The target is a nucleotidyltransferase domain-containing protein from unclassified Caldilineaceae, possibly just one domain of it: MPFDTSVLDEAIERRSKRLEEERKRLFAQTISLLDKHSCHFGIRSAYIFGSLAQPRRFREHSDVDIAIETSRPELLTEAIGRFSSLLERDVDLVDLSVVPFADRIRREGVPWTPKSS

The starting binder is a nanobody (VHH) of 125 residues: QVQLVESGGGSVQAGGSLRLSCAASGKLDDDYVVGWFRQAPGKEREGVAALLIKYDVTYYADSVKGRFTVSLDNAKNTVYLQMNSLKPEDTALYYCAARRLRYINLLDPSRYSYWGQGTQVTVSA

Modelled complex:
């Protein structure tokens, strides 16, 4: 009898759907955290980048990748810890003023800015 | 250029459901964000929900999370707002709005370029 891969194919598809739903949920949660905490951490603008910003590219162990422009760079480590705890996921939070790939992030990332107050 | 027309408003008792539609006359390609906003008498217009089409991401104000759902029918070029478990405080004039994706501050009405004329939703106690 020919080898039947239907069970494996179904399992791969279920995992892909679960990961894509997780990507969407984490994306929305990341927006919410930026909206709620940006003032405290001095975040003037942000970019969500990496696999979180790429439909169907999010994987089991993908980080949440955020690049920021901040007036309070001394709070970066605290922000990483807070966001990681609230998202229950590793967060790669980088300062755009010092990273060598800032131009790529600005081109490819999804830009966030605080609400006008 | 995009023109938007809302429909589906009406009166309903608390606990009820309504589905609003936002038909777009121009193409809502991946570069658009569609938002739903509402304005109660004497209050400022507030963001309710948004859809980032490119990323297939929906975002909700805390006051409606879990009760409202945004969706897109690409074939009809129409965005829907499904409103469940409605409360009297949901009573408002509801607007559909759209803009090009520049920034993902999604519930700020000052960031939206195209607006419909609104559809009234009234929720009785």
């Amino acid at each position: 009898m020919p080898f039947d891969t239907s069970v494996l194919d179904e399992a791969i598809e279920r995992r892909s759907k679960r990961l894509e739903e997780e990507r969407k949920r984490l994306f929305a949660q990341t927006i919410s955290l930026l909206d709620k905490h940006s003032c405290h951490f001095g975040i003037r603008s942000a970019y969500i980048f990496g696999s979180l910003a790429q439909p169907r590219r999010f994987r089991e162990h993908s980080d949440v990748d955020i690049a920021i422009e901040t007036s309070r760079p001394e709070l970066l480590t605290e922000a990483i810890g807070r966001f990681s705890s609230l998202l229950e996921r590793d967060v790669d939070l980088v300062d755009l003023s010092v990273v060598p790939f800032a131009d790529r992030i600005r081109r490819e990332g999804v830009p966030w800015t605080p609400k006008s107050s | 250029q995009v023109q938007l027309v809302e429909s589906g408003g009406g009166s309903v008792q608390a606990g009820g459901s309504l589905r609003l539609s936002c038909a777009a006359s121009g193409k809502l390609d991946d570069d658009y964000v569609v938002g739903w906003f509402r304005q109660a008498p004497g209050k400022e217009r507030e963001g309710v929900a948004a859809l980032l089409i490119k990323y297939d991401v929906t975002y909700y104000a805390d006051s409606v999370k879990g009760r409202f759902t945004v969706s897109l029918d690409n074939a009809k070029n129409t965005v829907y707002l499904q409103m469940n478990s409605l409360k009297p405080e949901d009573t408002a004039l509801y607007y559909c709005a759209a803009r090009r994706l520049r920034y993902i501050n999604l519930l700020d009405p000052s960031r939206y370029s195209y607006w419909g004329q609104g559809t009234q939703v009234t929720v009785s106690a």

The site on the target includes a helical face running from Arg23 to Lys36, Tyr47 in a strand, the loop from Ala53 to Pro55, and a strand and tail from Val110 to Ser116. Numbering is sequential along each chain and follows no antibody scheme. All structures and outcomes here are computational predictions, and none comes from an assay. Each trial makes one change to the reference, meaning the best design so far.

## Trial 1: position 101

How does p.Leu101Ser affect the predicted thermodynamic favourability of binding?

It falls sharply. The binder's Leu101, in CDR3, has no lasting contact with the target, yet with serine no reliable complex emerges. The contacts do not explain this, though leucine may help hold the loop in shape.

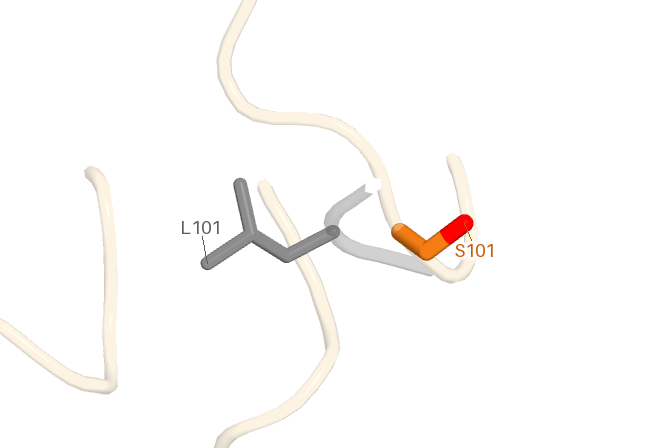
The site of p.Leu101Ser, with no target residue near enough to draw; close-ups show the old side chain in gray, the new in orange and target residues in blue. Only one of the repeated predictions is pictured each time, with dashes for its possible hydrogen bonds; the text counts only contacts that most of the models share.

## Trial 2: position 55

Would an order for the p.Tyr55Leu variant bring a better or worse binder than the reference?

Neither; predicted binding is about the same, and the reference stays. In CDR2, Tyr55 lies against the target's Phe27, Ala53 and Val110, and its backbone hydrogen-bonds to Arg23. Leucine keeps that bond and Phe27, exchanging the other two for Pro55. The binder's Val57 also picks up the target's Lys24, and Ile104 picks up Phe27. An aromatic ring seems dispensable here.

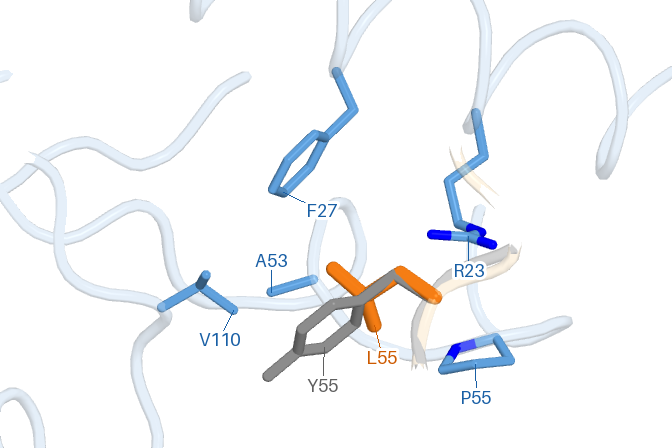
The p.Tyr55Leu change beside the target's Arg23, Phe27, Ala53, Pro55 and Val110.

## Trial 3: position 105

Might the p.Asn105Phe variant be expected to bind more poorly?

Yes, much more poorly. Asn105, in CDR3, hydrogen-bonds to the target's backbone at Thr113 and Pro114 and rests against Lys115. Phenylalanine's side chain cannot make such bonds, which may be why the variant finds no dependable placement.

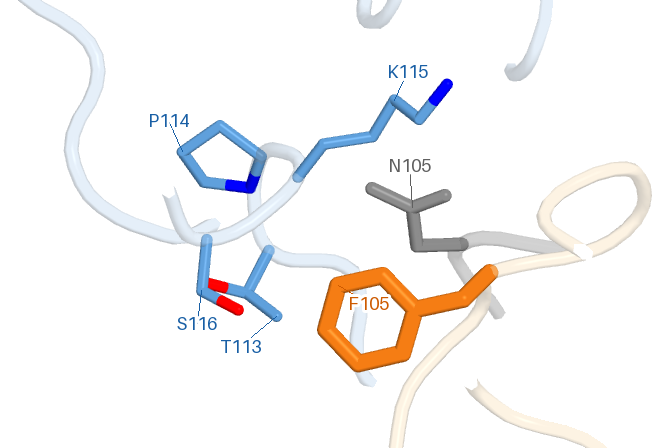
The p.Asn105Phe change with target residues Thr113, Pro114, Lys115 and Ser116.

## Trial 4: position 102

What does p.Arg102Lys do to predicted affinity?

It raises it, and the variant becomes the reference. Either side chain at this CDR3 position only grazes the target's Pro111, and both are positively charged. The binder's Arg111 actually loses a hydrogen bond to the backbone of the target's Pro114, so the contacts leave the gain unexplained.

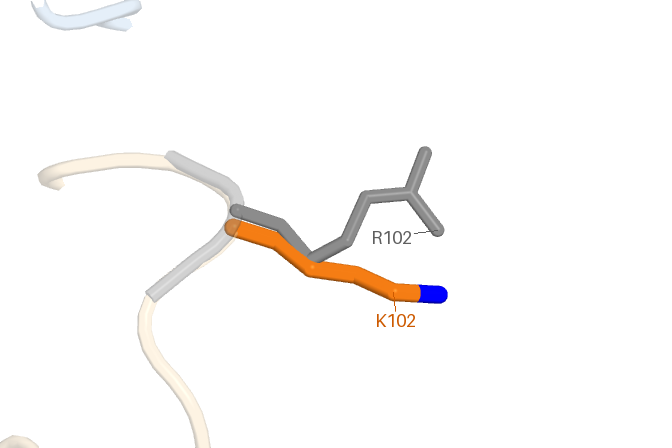
The p.Arg102Lys change, with no target residue in drawing range.

## Trial 5: position 104

Does the p.Ile104Tyr variant bind more tightly than the reference?

No; binding is predicted to be far weaker, with no trustworthy arrangement of the two proteins. Ile104, in CDR3, nestles among the target's Ile31, Val110 and Trp112 and pairs backbone to backbone with Pro111. A longer ring tipped with a hydroxyl probably fits this hydrophobic spot badly and could disturb the pairing.

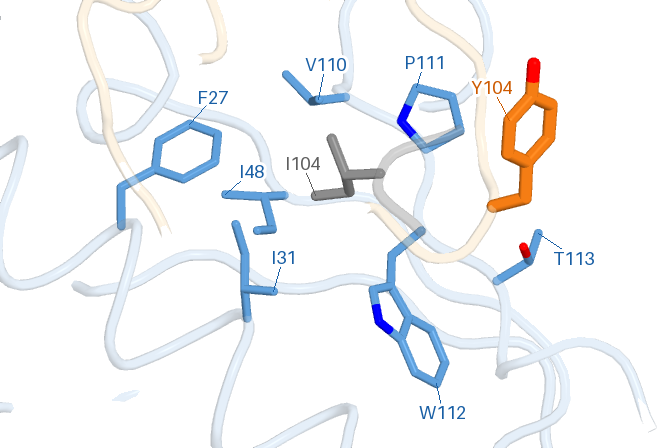
The p.Ile104Tyr variant laid onto the earlier design's pose, among target residues including Ile31, Val110, Pro111 and Trp112.

## Trial 6: position 54

How is the computed favourability of binding affected by p.Lys54Leu?

It goes down steeply, and no convincing complex forms. Lys54, in CDR2, merely brushes the target's Pro55, too little to account for the loss. Its charge or its influence on the loop may matter.

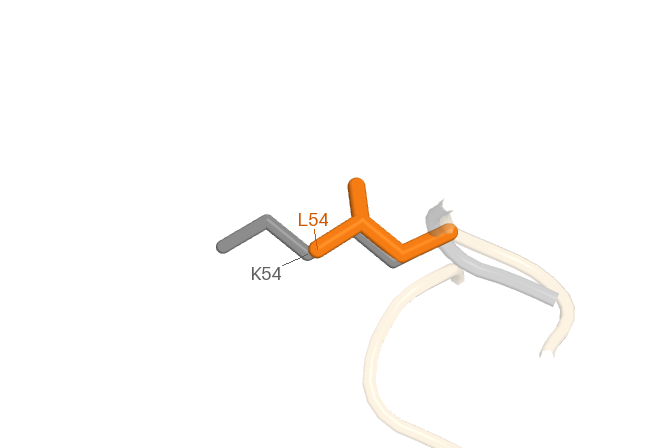
The p.Lys54Leu variant superimposed on the earlier design's pose, with no target residue close enough to show.

## Trial 7: position 55

For someone deciding whether to order it, is the p.Tyr55Trp variant better or worse than the reference?

Much worse, by prediction. Tryptophan keeps tyrosine's backbone bond to the target's Arg23 and its contacts with Phe27 and Val110. It also reaches Pro55 and hydrogen-bonds to the backbone of Ala53, where tyrosine simply rests. The binder's Ile104 gains contact with Phe27 and a backbone bond to Thr113. These additions do not explain the drop; since leucine is tolerated, the larger ring may fit only with strain.

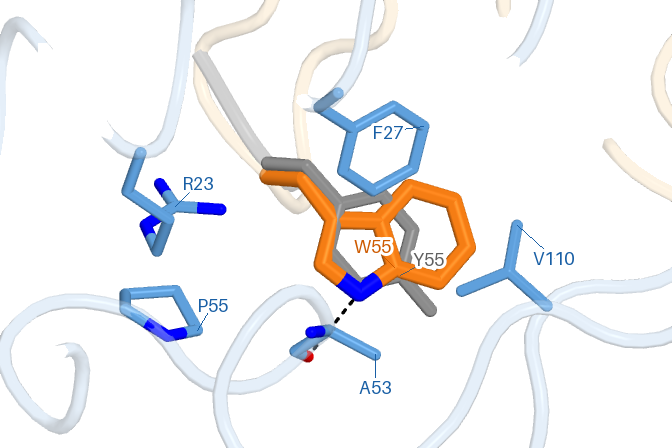
The p.Tyr55Trp change amid the target's Arg23, Phe27, Ala53, Pro55 and Val110.

## Trial 8: position 59

Should poorer binding be expected from p.Tyr59Asn?

Yes, far poorer, and the variant has no well-defined position on the target. Tyr59, in CDR2, lies along the target's Ile31 and Ser32 and hydrogen-bonds to Asp35. Asparagine can form hydrogen bonds too, but probably lacks both the reach and the broad surface this helix needs.

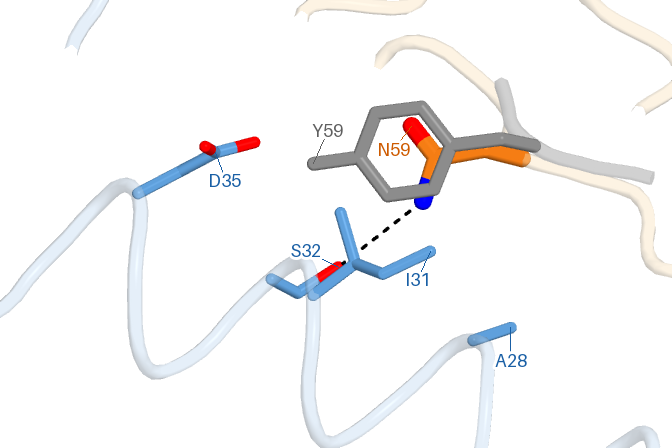
The p.Tyr59Asn change facing the target's Ala28, Ile31, Ser32 and Asp35.

## Trial 9: position 56

What happens to modelled affinity with p.Asp56Asn?

It drops greatly. Asp56, in CDR2, sits against the target's Lys24 and forms a salt bridge with it. Asparagine is nearly the same shape but neutral, and yields no reliable complex, which suggests that the negative charge is what counts.

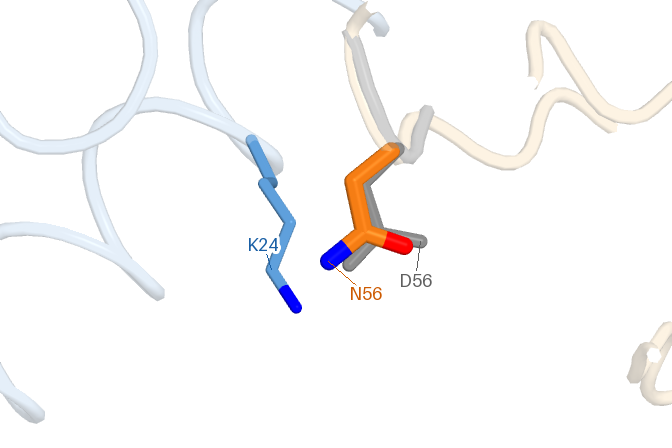
The p.Asp56Asn change next to the target's Lys24.

## Trial 10: position 99

Is the p.Arg99Gln variant a tighter binder than the reference?

Yes, it is predicted to bind more tightly, and it becomes the reference, carrying Lys102 along. Neither residue at this CDR3 position stays in touch with the target. Elsewhere, the binder's Ile104 gains a backbone bond with the target's Thr113, while its Arg111 loses a hydrogen bond to Ser116. The benefit is presumably indirect, perhaps from a shift in the loop or less positive charge facing a lysine-rich site.

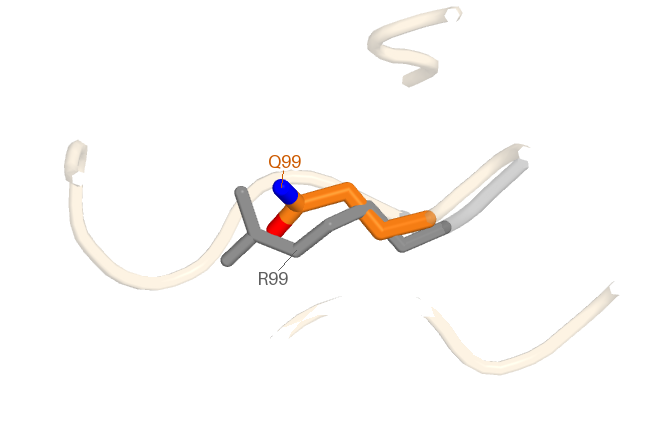
The p.Arg99Gln change, too far from the target for any of its residues to appear.

## Trial 11: position 55

With Gln99 and Lys102 in place, how does p.Tyr55Leu affect the predicted favourability of binding?

It goes up, and leucine joins the reference. It keeps the backbone bond to the target's Arg23 and the contacts with Phe27 and Ala53, trading Val110 for Pro55. The binder's Ser110 and Arg111 gain hydrogen bonds to the target's Ser116, although its Ile104 loses touch with Ile31. The same change makes little difference in trial 2, so its value appears to depend on the accompanying CDR3 sequence.

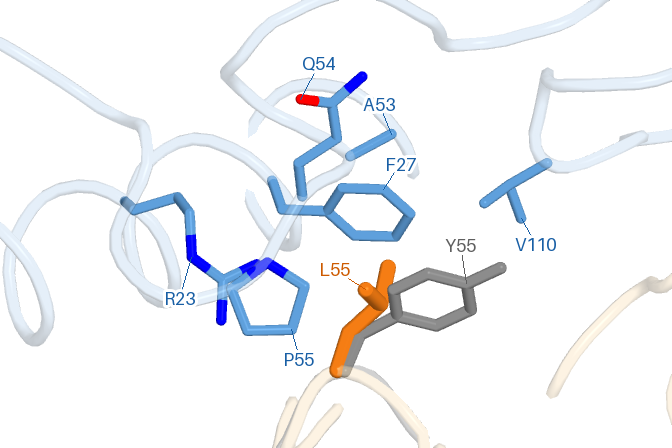
The p.Tyr55Leu change with the target's Arg23, Phe27, Ala53, Gln54, Pro55 and Val110.

## Trial 12: position 110

If the p.Ser110Tyr variant were ordered, would it bind better or worse than the reference?

Neither; predicted binding is similar, so serine stays. The binder's Ser110, in CDR3, hydrogen-bonds to the target's Ser116, whereas tyrosine leans against it. The binder's Arg111 also loses its bonds to Ser116 and the Pro114 backbone, both present in this reference. The new packing may compensate, or these bonds at the chain's end may be worth little.

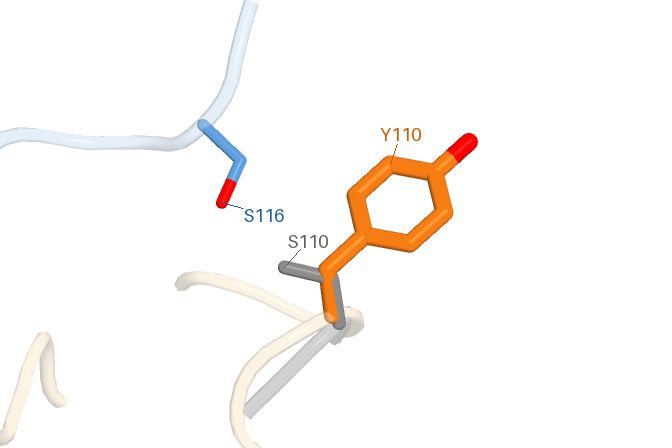
The p.Ser110Tyr change beside the target's Ser116.

## Trial 13: position 105

Might p.Asn105Lys be expected to weaken binding?

Yes, severely. Lysine forms a salt bridge with the target's Asp35 but gives up asparagine's bond to the Thr113 backbone and its contact with Lys115. The binder's Ile104 and Asp108 lose their bonds to the backbone of Thr113 and Ser116, respectively. Ile104 gains contact with the target's Phe27 and Ile31, while Val57 loses Ala28. Taken with the phenylalanine result, this suggests that a compact polar side chain secures the target's tail, and that a new salt bridge is no substitute.

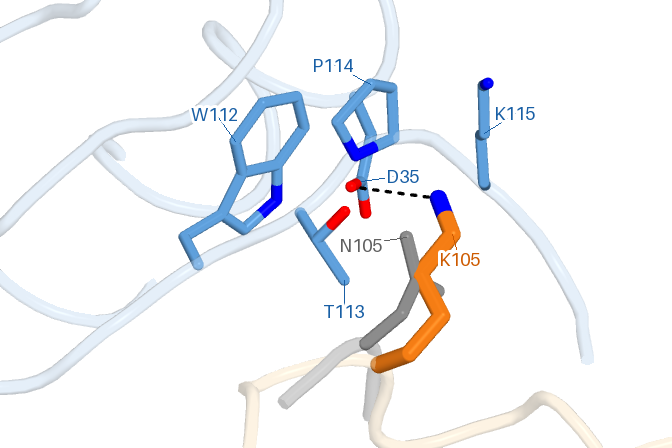
The p.Asn105Lys change with the target's Asp35 and Trp112 through Lys115.

## Trial 14: position 29

What does p.Asp29Ser do to computed affinity?

It leaves it essentially unchanged, and is not kept. Neither residue at this CDR1 position has a steady hold on the target, so the charge seems unimportant. The binder's Val57 loses contact with the target's Ala28 at no evident cost.

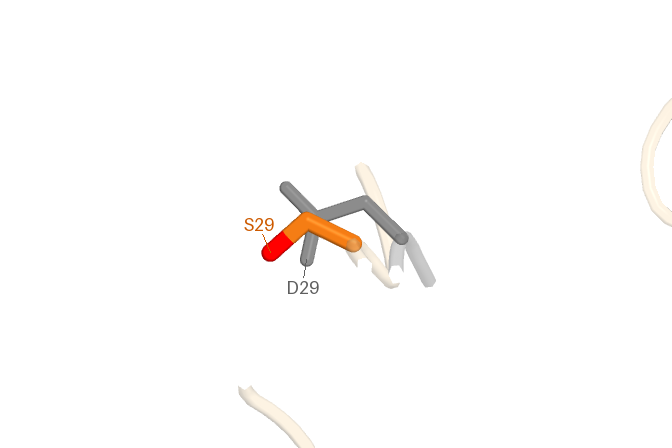
The p.Asp29Ser change, with no target residue nearby to draw.

## Trial 15: position 100

Does the p.Arg100Ser variant hold the target more tightly than the reference?

No, predicted binding is much the same, and arginine remains. Neither side chain at this CDR3 position makes lasting contact with the target. Given trial 10, removing a positive charge from this loop does not always help.

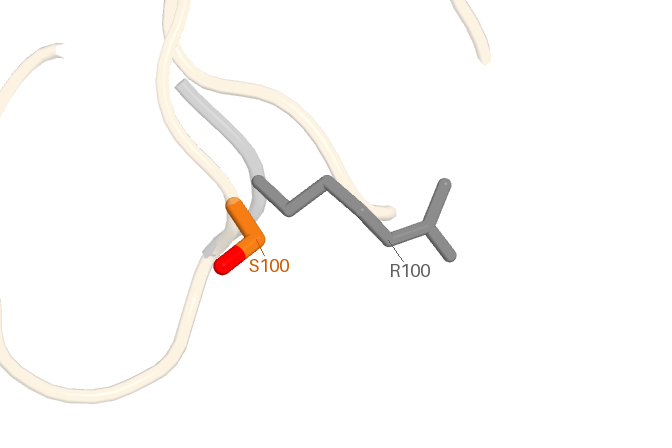
The p.Arg100Ser change, with no target residue within drawing distance.

## Trial 16: position 52

How does the modelled favourability of binding respond to p.Leu52Asp?

It falls heavily, leaving no credible complex. Leu52, in CDR2, presses against the target's Phe27. Aspartate probably removes that hydrophobic contact and puts a charge where it is costly to bury.

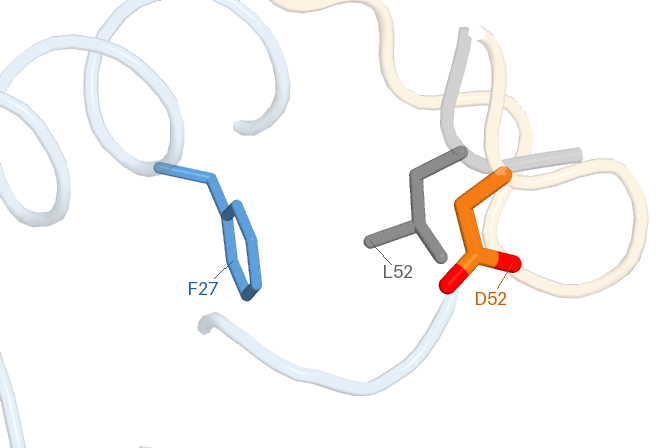
The p.Leu52Asp change against the target's Phe27.

## The resulting design

The best design carries p.Tyr55Leu, p.Arg99Gln and p.Arg102Lys. Its interface is confidently modelled, and it is predicted to bind far better than the starting nanobody: QVQLVESGGGSVQAGGSLRLSCAASGKLDDDYVVGWFRQAPGKEREGVAALLIKLDVTYYADSVKGRFTVSLDNAKNTVYLQMNSLKPEDTALYYCAAQRLKYINLLDPSRYSYWGQGTQVTVSA

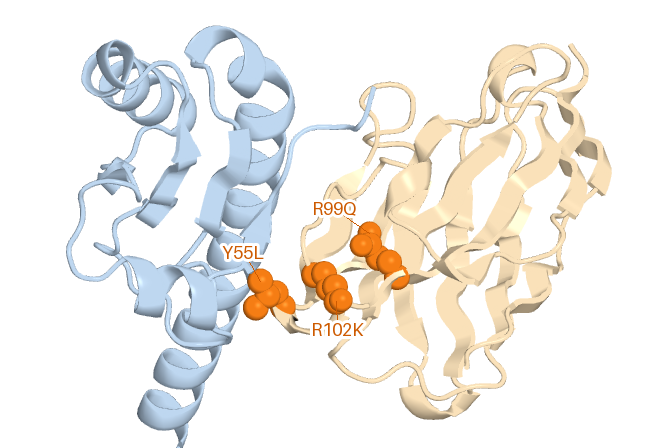
The whole final complex, with the target in pale blue, the binder in pale orange and the side chains that differ from the start as orange spheres.

## What does this target want from a binder?

Along the target's helix, the predictions favour hydrophobic cover for Phe27, supplied by the binder's Leu52, Leu55 and Val57. They also favour a negative charge at binder position 56 opposite Lys24, and tyrosine at 59 to span Ile31 and Ser32 and reach Asp35. The framework's Asp62 pairs with the target's Lys36, though no trial tests it.

Along the target's strand and tail, they favour isoleucine at binder position 104, beside Trp112 and paired with the backbone of Pro111 and Thr113, followed by a small polar asparagine at 105. The binder's Tyr103 and Asp108 add untested contacts on either side. Away from close contact, Gln99 and Lys102 are favoured and Leu101 and Lys54 are worth keeping, while positions 29, 100 and 110 tolerate the replacements tried.

The predictions argue against larger rings at 55 or 104, phenylalanine or lysine at 105, aspartate at 52, and asparagine at 56 or 59. They also caution against judging a change by added contacts alone, or assuming that a residue with little target contact is free to vary.